Side-chain swaps in an antibody against ribosomal protein bL28

The chemical problem at this site is to cover leucines and alanines that lie among charged side chains and stretches of loop backbone. Burying nonpolar surface is favorable, but any polar group buried with it needs a partner to replace water. The target is large ribosomal subunit protein bL28 from Phenylobacterium zucineum, and the binder is an antibody Fv.

Target sequence: MSRRCEITGVGPMVGHNVSHSNIKTKRRFMPNLTKVTVLSDALGQNVTLRVTNAALRTVDAKGGLDAVLLKARDEVLSPRALKIKRQIKAKLAEQPAA

Starting design: VH: QVQLVQSGAEVKKPGASVKVSCKASGYTFTDYGMSWVRQAPGQGLEWMGWIFSEYDLTSYNQKLQGRVTMTTDTSTSTAYMELRSLRSDDTAVYYCARLTLGRGMTMDYWGQGTLVTVSS VL: DIVMTQSPDSLAVSLGERATINCKSSQSLTDKNSGNNYVTWYQQKPGQPPKLLIYWTSKRASGVPDRFSGSGSGTDFTLTISSLQAEDVAVYYCQSRYGGVHTFGQGTKLEIK

This is the structural model for those sequences.
């Protein structure tokens, strides 16, 4: 349903087409989203998110999903991505049984 | 390319504190954590803890009983490890190591080590 | 607490022969959700800091020769050097990760027979 990148929050943008008469018309500019499956090393499971190609390149450049999610501001993450971020933090705080 | 350069050797008396620095270069400092590992003479490796300061995350070895604090200074790309209330069995080489979140949280690049000697 | 116990404490192996180092954890290291095992192996040559060899039990780090391999699950893990070279003289450490806590084994010294 959402047309926003789940990692960066990039979504539909409103711009204008200018005619010969200088009349502006609204146009929606949609991001190119790709459904990708990426491993979370901290959770040890695959995570599927809809992201821009730019966001995917960032995941590849930063060595994985976990670092990108942990660095992202909570307010730009989708509800699913934010839940995954919180799970990662909880996993890293986990202690072995005594 | 990636380099971790640690501060020089230190000699301390029991009860004192030591703060070892680790200057990072050749990578984006805030994209990685820093782990600290020590090695007593002739002994094995002992994990002390790690810090991901960008994410407000730390983990410390409970055997150190709260005597250790790890911090970073992002403006100088430097990590610090402070060990308080030193004892003679804290004599060791102290290593910093860059910590990834990927690949199961591995220590992929290591500093040269800092010898800390605790003697009366 | 997790304890990692390596065996043997030391071994001597002839050049070109197979070396096997074992590591046993005090509790299972298998992640309940993924089935993955977070065991890492480090090599420490005399006078040097440790070097990453193997992560995720069996994945070789960049630049590590393919004569090094790792295996295992649960509590039992193995590092194997299929054909020992002179430059492989070192102390080898296994290391567990459970959540945010890391634990090293005591180390295994490998020498040329």

Binder residues carry H: for the heavy chain or L: for the light chain, and target residues have no prefix. Numbering is sequential along each chain. All structures and binding effects here are model predictions, and experiments might show something different.

The first variant carries H:Gly102Gln in CDR-H3. Versus the starting design, it is predicted to bind tighter. The glycine only grazes Asp41 and Gly63, whereas glutamine rests against Gly63 and Gly64, and H:Leu101 loses contact with Leu70. The added side chain probably fills space beside a glycine loop whose backbone is easy to approach. This becomes the working design.

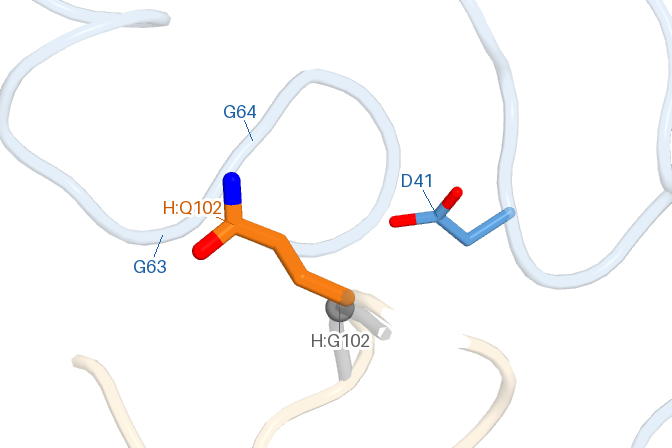
H:Gly102Gln, with the old residue in gray, the new side chain in orange, and target residues Asp41, Gly63 and Gly64 in blue. Each close-up shows one of several predicted models, with close polar atoms joined by dashes; only those that persist from model to model count as bonds in the text.

In our computational screen, H:Leu57Val in CDR-H2 with H:Leu101His in CDR-H3 is predicted to weaken binding greatly. In the working design, H:Leu57 lies against Leu70, and H:Leu101 against Asp66 and Ala67, all on a target helix. The variant has no reliable placement. Shortening one leucine and making the other polar may spoil the covering of this helix, though the effects cannot be separated. Both swaps are dropped.

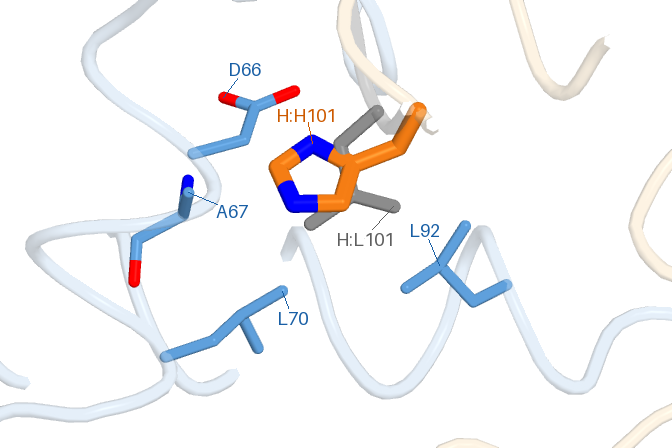
H:Leu101His with target residues Asp66, Ala67, Leu70 and Leu92.

Per the model, H:Leu101Phe with L:Tyr98Phe in CDR-L3 probably enhances recognition of the target. Where leucine meets Asp66 and Ala67, H:Phe101 spans Ala67, Leu70 and Leu92, a nonpolar patch suited to an aromatic ring. L:Phe98 keeps the tyrosine's contacts with Gln95 and Pro96. Elsewhere, hydrogen bonds to Asp41 appear and others to the backbone of Ala67 and Glu94 disappear. The contacts suggest the heavy-chain swap matters more, but it is not isolated. Both are carried forward.

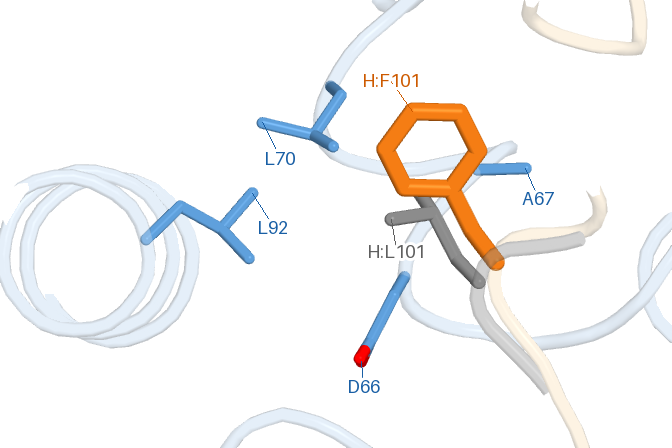
H:Leu101Phe with target residues Asp66, Ala67, Leu70 and Leu92.

Predicted binding verdict for H:Tyr55Met in CDR-H2 with H:Phe101Lys: much worsened. The tyrosine lies along Leu70 and Lys71, and the phenylalanine covers the nonpolar patch. With both replaced, the model finds no convincing bound arrangement. The cost of putting a charge among leucines is a plausible cause, although methionine may contribute. The working design stands.

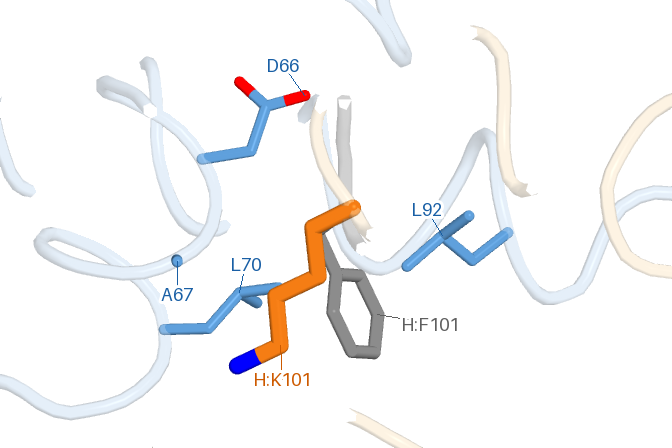
H:Phe101Lys with target residues Asp66, Ala67, Leu70 and Leu92.

Here is what L:Gly99Asn in CDR-L3 does to this binder: it sharply lowers predicted affinity. The glycine only brushes Lys91, Leu92 and Glu94, and the variant's position on the target is uncertain. Perhaps there is no room for a side chain, or the loop needs a backbone shape that glycine adopts most easily. Glycine stays.

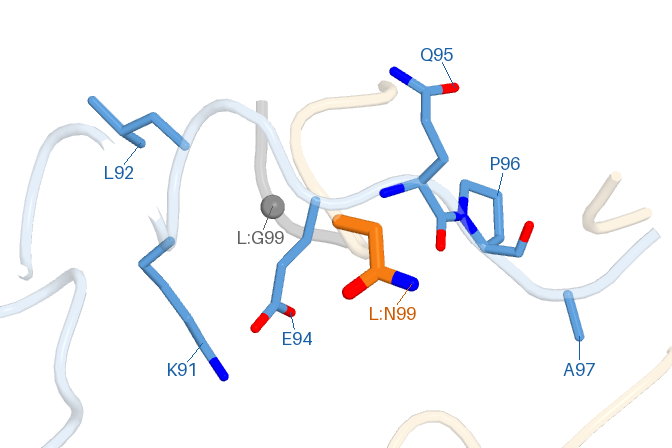
L:Gly99Asn laid onto the earlier design's pose, with target residues including Lys91, Leu92 and Glu94.

Set against the working design, the H:Arg103Pro variant is predicted to bind tighter. This CDR-H3 arginine hydrogen-bonds to Asp41 through its backbone, while proline, which lacks an amide hydrogen, hardly meets that residue. L:Tyr38 and L:Trp56 also lose hydrogen bonds to Asp41. In exchange, H:Phe101 reaches Ala42 and H:Gln102 bonds backbone to backbone with Gly63. Proline may stiffen the loop in a useful shape, and it is kept.

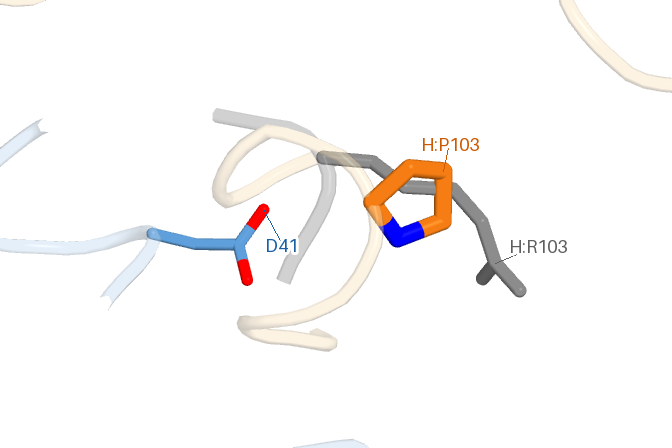
H:Arg103Pro with target residue Asp41.

Our screen predicts that L:Lys32Arg in CDR-L1 weakens binding greatly. Neither side chain makes a lasting contact with the target. Elsewhere, L:Asn33 loses a backbone hydrogen bond to Gln45 and CDR-H3 loses packing against Ala42 and Gly63, while H:Phe52 gains Ala67 and Leu70. The effect may be indirect, and these shifts do not clearly explain its size. Lysine stays.

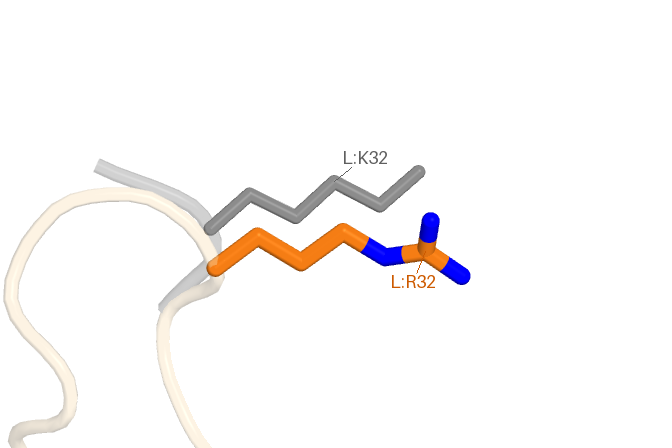
L:Lys32Arg, with no target residue near enough to draw.

According to the model, H:Tyr55Lys with H:Phe101Ala probably impairs recognition severely. Lysine gives up the tyrosine's contacts with Leu70 and Lys71. Alanine still meets Asp66 and Ala67 but no longer reaches Ala42, Leu70 or Leu92. H:Gln102 trades its Gly63 bond for bonds to the backbone of Leu39, Leu65 and Asp66, which apparently cannot offset the lost nonpolar contact. Neither swap is kept.

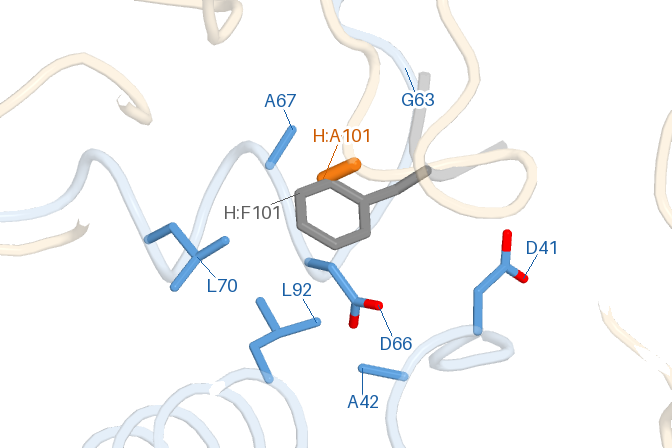
H:Phe101Ala with target residues including Ala42, Asp66, Ala67, Leu70 and Leu92.

The computed binding verdict for H:Tyr55Phe alone is about steady. Phenylalanine keeps the ring's contacts with Leu70 and Lys71 and adds Ala67, so the hydroxyl appears dispensable here. With no clear gain, the working design retains tyrosine.

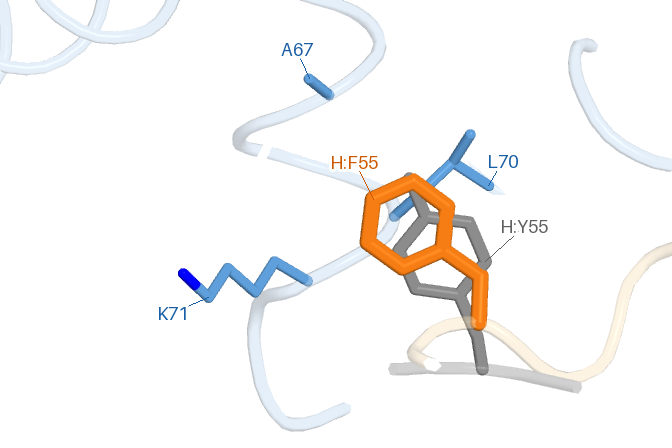
H:Tyr55Phe with target residues Ala67, Leu70 and Lys71.

Here is what L:Trp56Arg in CDR-L2 and L:His102Phe in CDR-L3 do together: they raise predicted affinity. Tryptophan lies over Leu39, Asp41 and Gly44, whereas arginine keeps Leu39 and forms a salt bridge with Asp41. Neither residue at L:102 touches the target consistently. H:Phe52 gains contact with Ala67, Leu70 and Lys71, while CDR-H3 loses contacts with Ala42 and Gly63. Charge pairing is an attractive explanation, but L:Phe102 could help indirectly. Both swaps enter the working design.

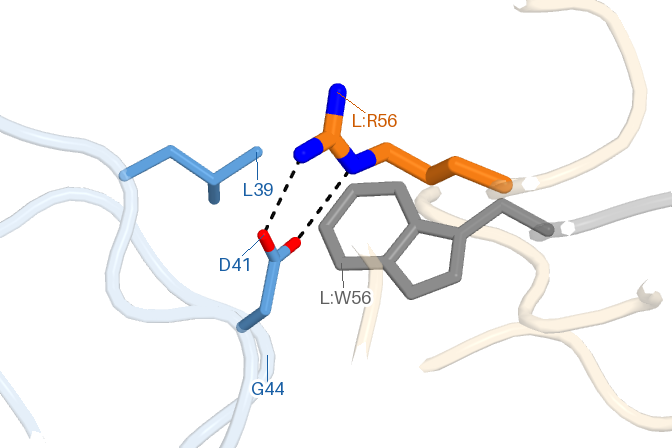
L:Trp56Arg with target residues Leu39, Asp41 and Gly44.

The next variant combines H:Trp50Gln in CDR-H2 with H:Gly104Ile in CDR-H3, and is predicted to bind far more weakly than the working design. Tryptophan contacts Leu92, and the glycine backbone hydrogen-bonds to Asp41. No trustworthy complex emerges for the variant. Glutamine may cover the leucine poorly, and branched isoleucine may crowd the approach to Asp41. Both are discarded.

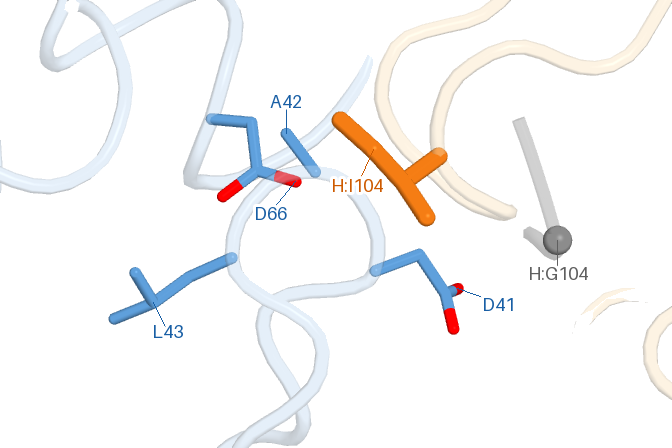
H:Gly104Ile laid onto the earlier design's pose, with target residues Asp41, Ala42, Leu43 and Asp66.

In the screen, H:Trp50Tyr with L:Tyr38Asn in CDR-L1 is predicted to weaken binding. The smaller ring at H:50 only skims Leu92. L:Tyr38 hydrogen-bonds to Asp41 and sits against it and Gly44, while asparagine scarcely reaches Asp41. Other contacts shift, including a new bond from H:Gln102 to Asp41. Both replacements seem too short, though either could account for the loss. The working design is unchanged.

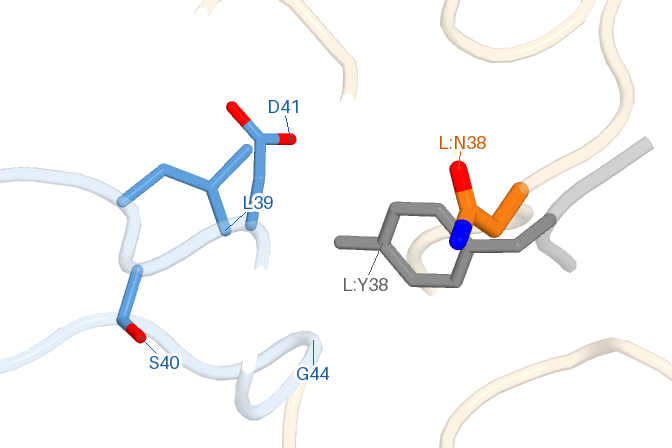
L:Tyr38Asn with target residues Leu39, Ser40, Asp41 and Gly44.

Per the model, H:Asp31Asn in CDR-H1 with H:Tyr55Ile probably leaves recognition intact. Asparagine stays against Lys62 and replaces the salt bridge to Lys71 with a hydrogen bond. H:Tyr55 has no persistent contact in the current working design, whereas isoleucine meets Leu70. Either both swaps are tolerated or their effects cancel. Neither is carried forward.

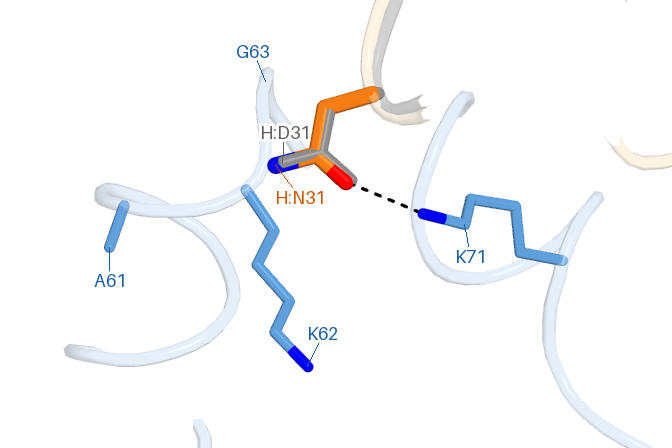
H:Asp31Asn with target residues Ala61, Lys62, Gly63 and Lys71.

Predicted binding verdict for H:Met105Trp in CDR-H3: worsened. Methionine contacts Leu92. Tryptophan keeps that contact, adds Asp41, Ala42 and Asp66, and hydrogen-bonds to Asp66. However, H:Thr30 loses its bond to Lys71, H:Tyr32 leaves Gly63, and H:Phe101 leaves Asp66. The bulky ring may gain its contacts by displacing better ones. Methionine stays.

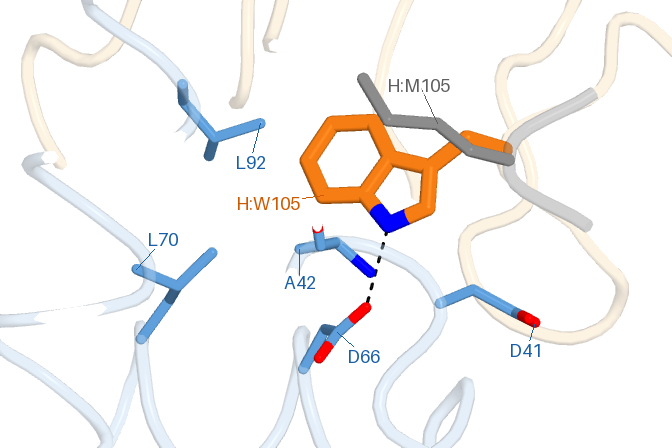
H:Met105Trp with target residues Asp41, Ala42, Asp66, Leu70 and Leu92.

Here is what L:Phe98Tyr and L:Val101Ile in CDR-L3 do: they keep predicted affinity about the same. Either ring lies against Gln95 and Pro96, while isoleucine exchanges valine's Pro96 contact for glancing ones along Glu94 to Pro96. This fits a hydroxyl at L:98 mattering little, though the swap is again paired. The working design stands.

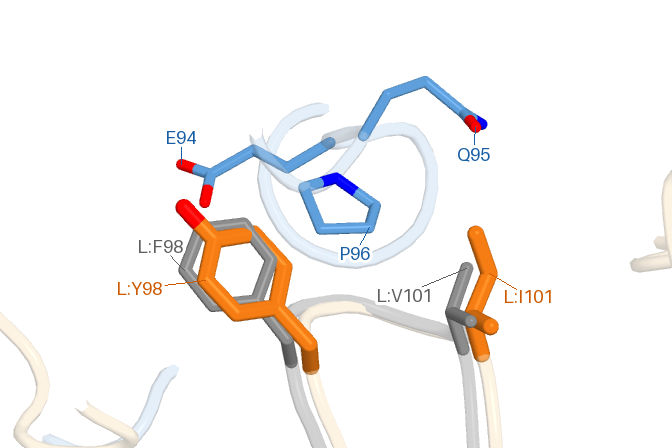
L:Phe98Tyr and L:Val101Ile with target residues Glu94, Gln95 and Pro96.

The best design overall carries H:Leu101Phe, H:Gly102Gln, H:Arg103Pro, L:Trp56Arg, L:Tyr98Phe and L:His102Phe. It is predicted to bind far better than the start, and its interface is modelled with confidence.

Final design: VH: QVQLVQSGAEVKKPGASVKVSCKASGYTFTDYGMSWVRQAPGQGLEWMGWIFSEYDLTSYNQKLQGRVTMTTDTSTSTAYMELRSLRSDDTAVYYCARLTFQPGMTMDYWGQGTLVTVSS VL: DIVMTQSPDSLAVSLGERATINCKSSQSLTDKNSGNNYVTWYQQKPGQPPKLLIYRTSKRASGVPDRFSGSGSGTDFTLTISSLQAEDVAVYYCQSRFGGVFTFGQGTKLEIK

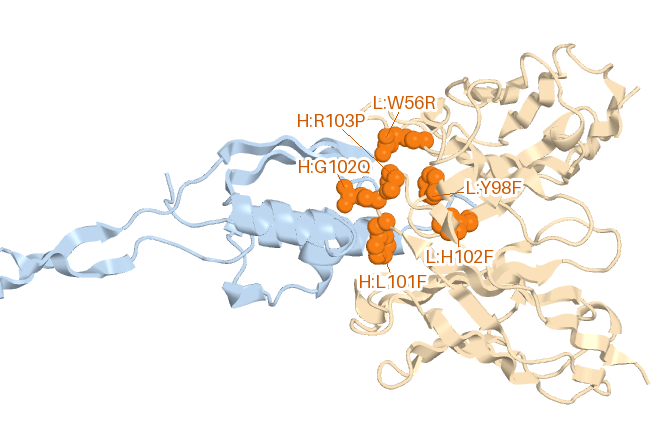
The whole final complex, with the target in pale blue, the binder in pale orange, and side chains that differ from the start as orange spheres.

The predictions favor a binder that covers Ala67, Leu70 and Leu92 with sizeable nonpolar side chains: phenylalanine at H:101, supported by H:Trp50, H:Phe52, H:Leu57 and H:Met105. In the rest of CDR-H3, they favor glutamine at H:102, which ends up bonding to target backbone, proline at H:103 and glycine at H:104. Asp41 appears best served by a positive partner at L:56 and a long hydrogen-bonding side chain at L:38, while an aromatic ring at L:98 covers Gln95 and Pro96. There seems to be latitude for aspartate or asparagine at H:31, and for tyrosine, phenylalanine or isoleucine at H:55.

Single swaps argue against asparagine at L:99, arginine at L:32 and tryptophan at H:105. Paired swaps argue, less directly, against polar, charged or very small residues at H:101, smaller ones at H:50 and L:38, and bulk at H:104. Extra contacts at one position are worth judging against what the rest of the modelled interface gives up.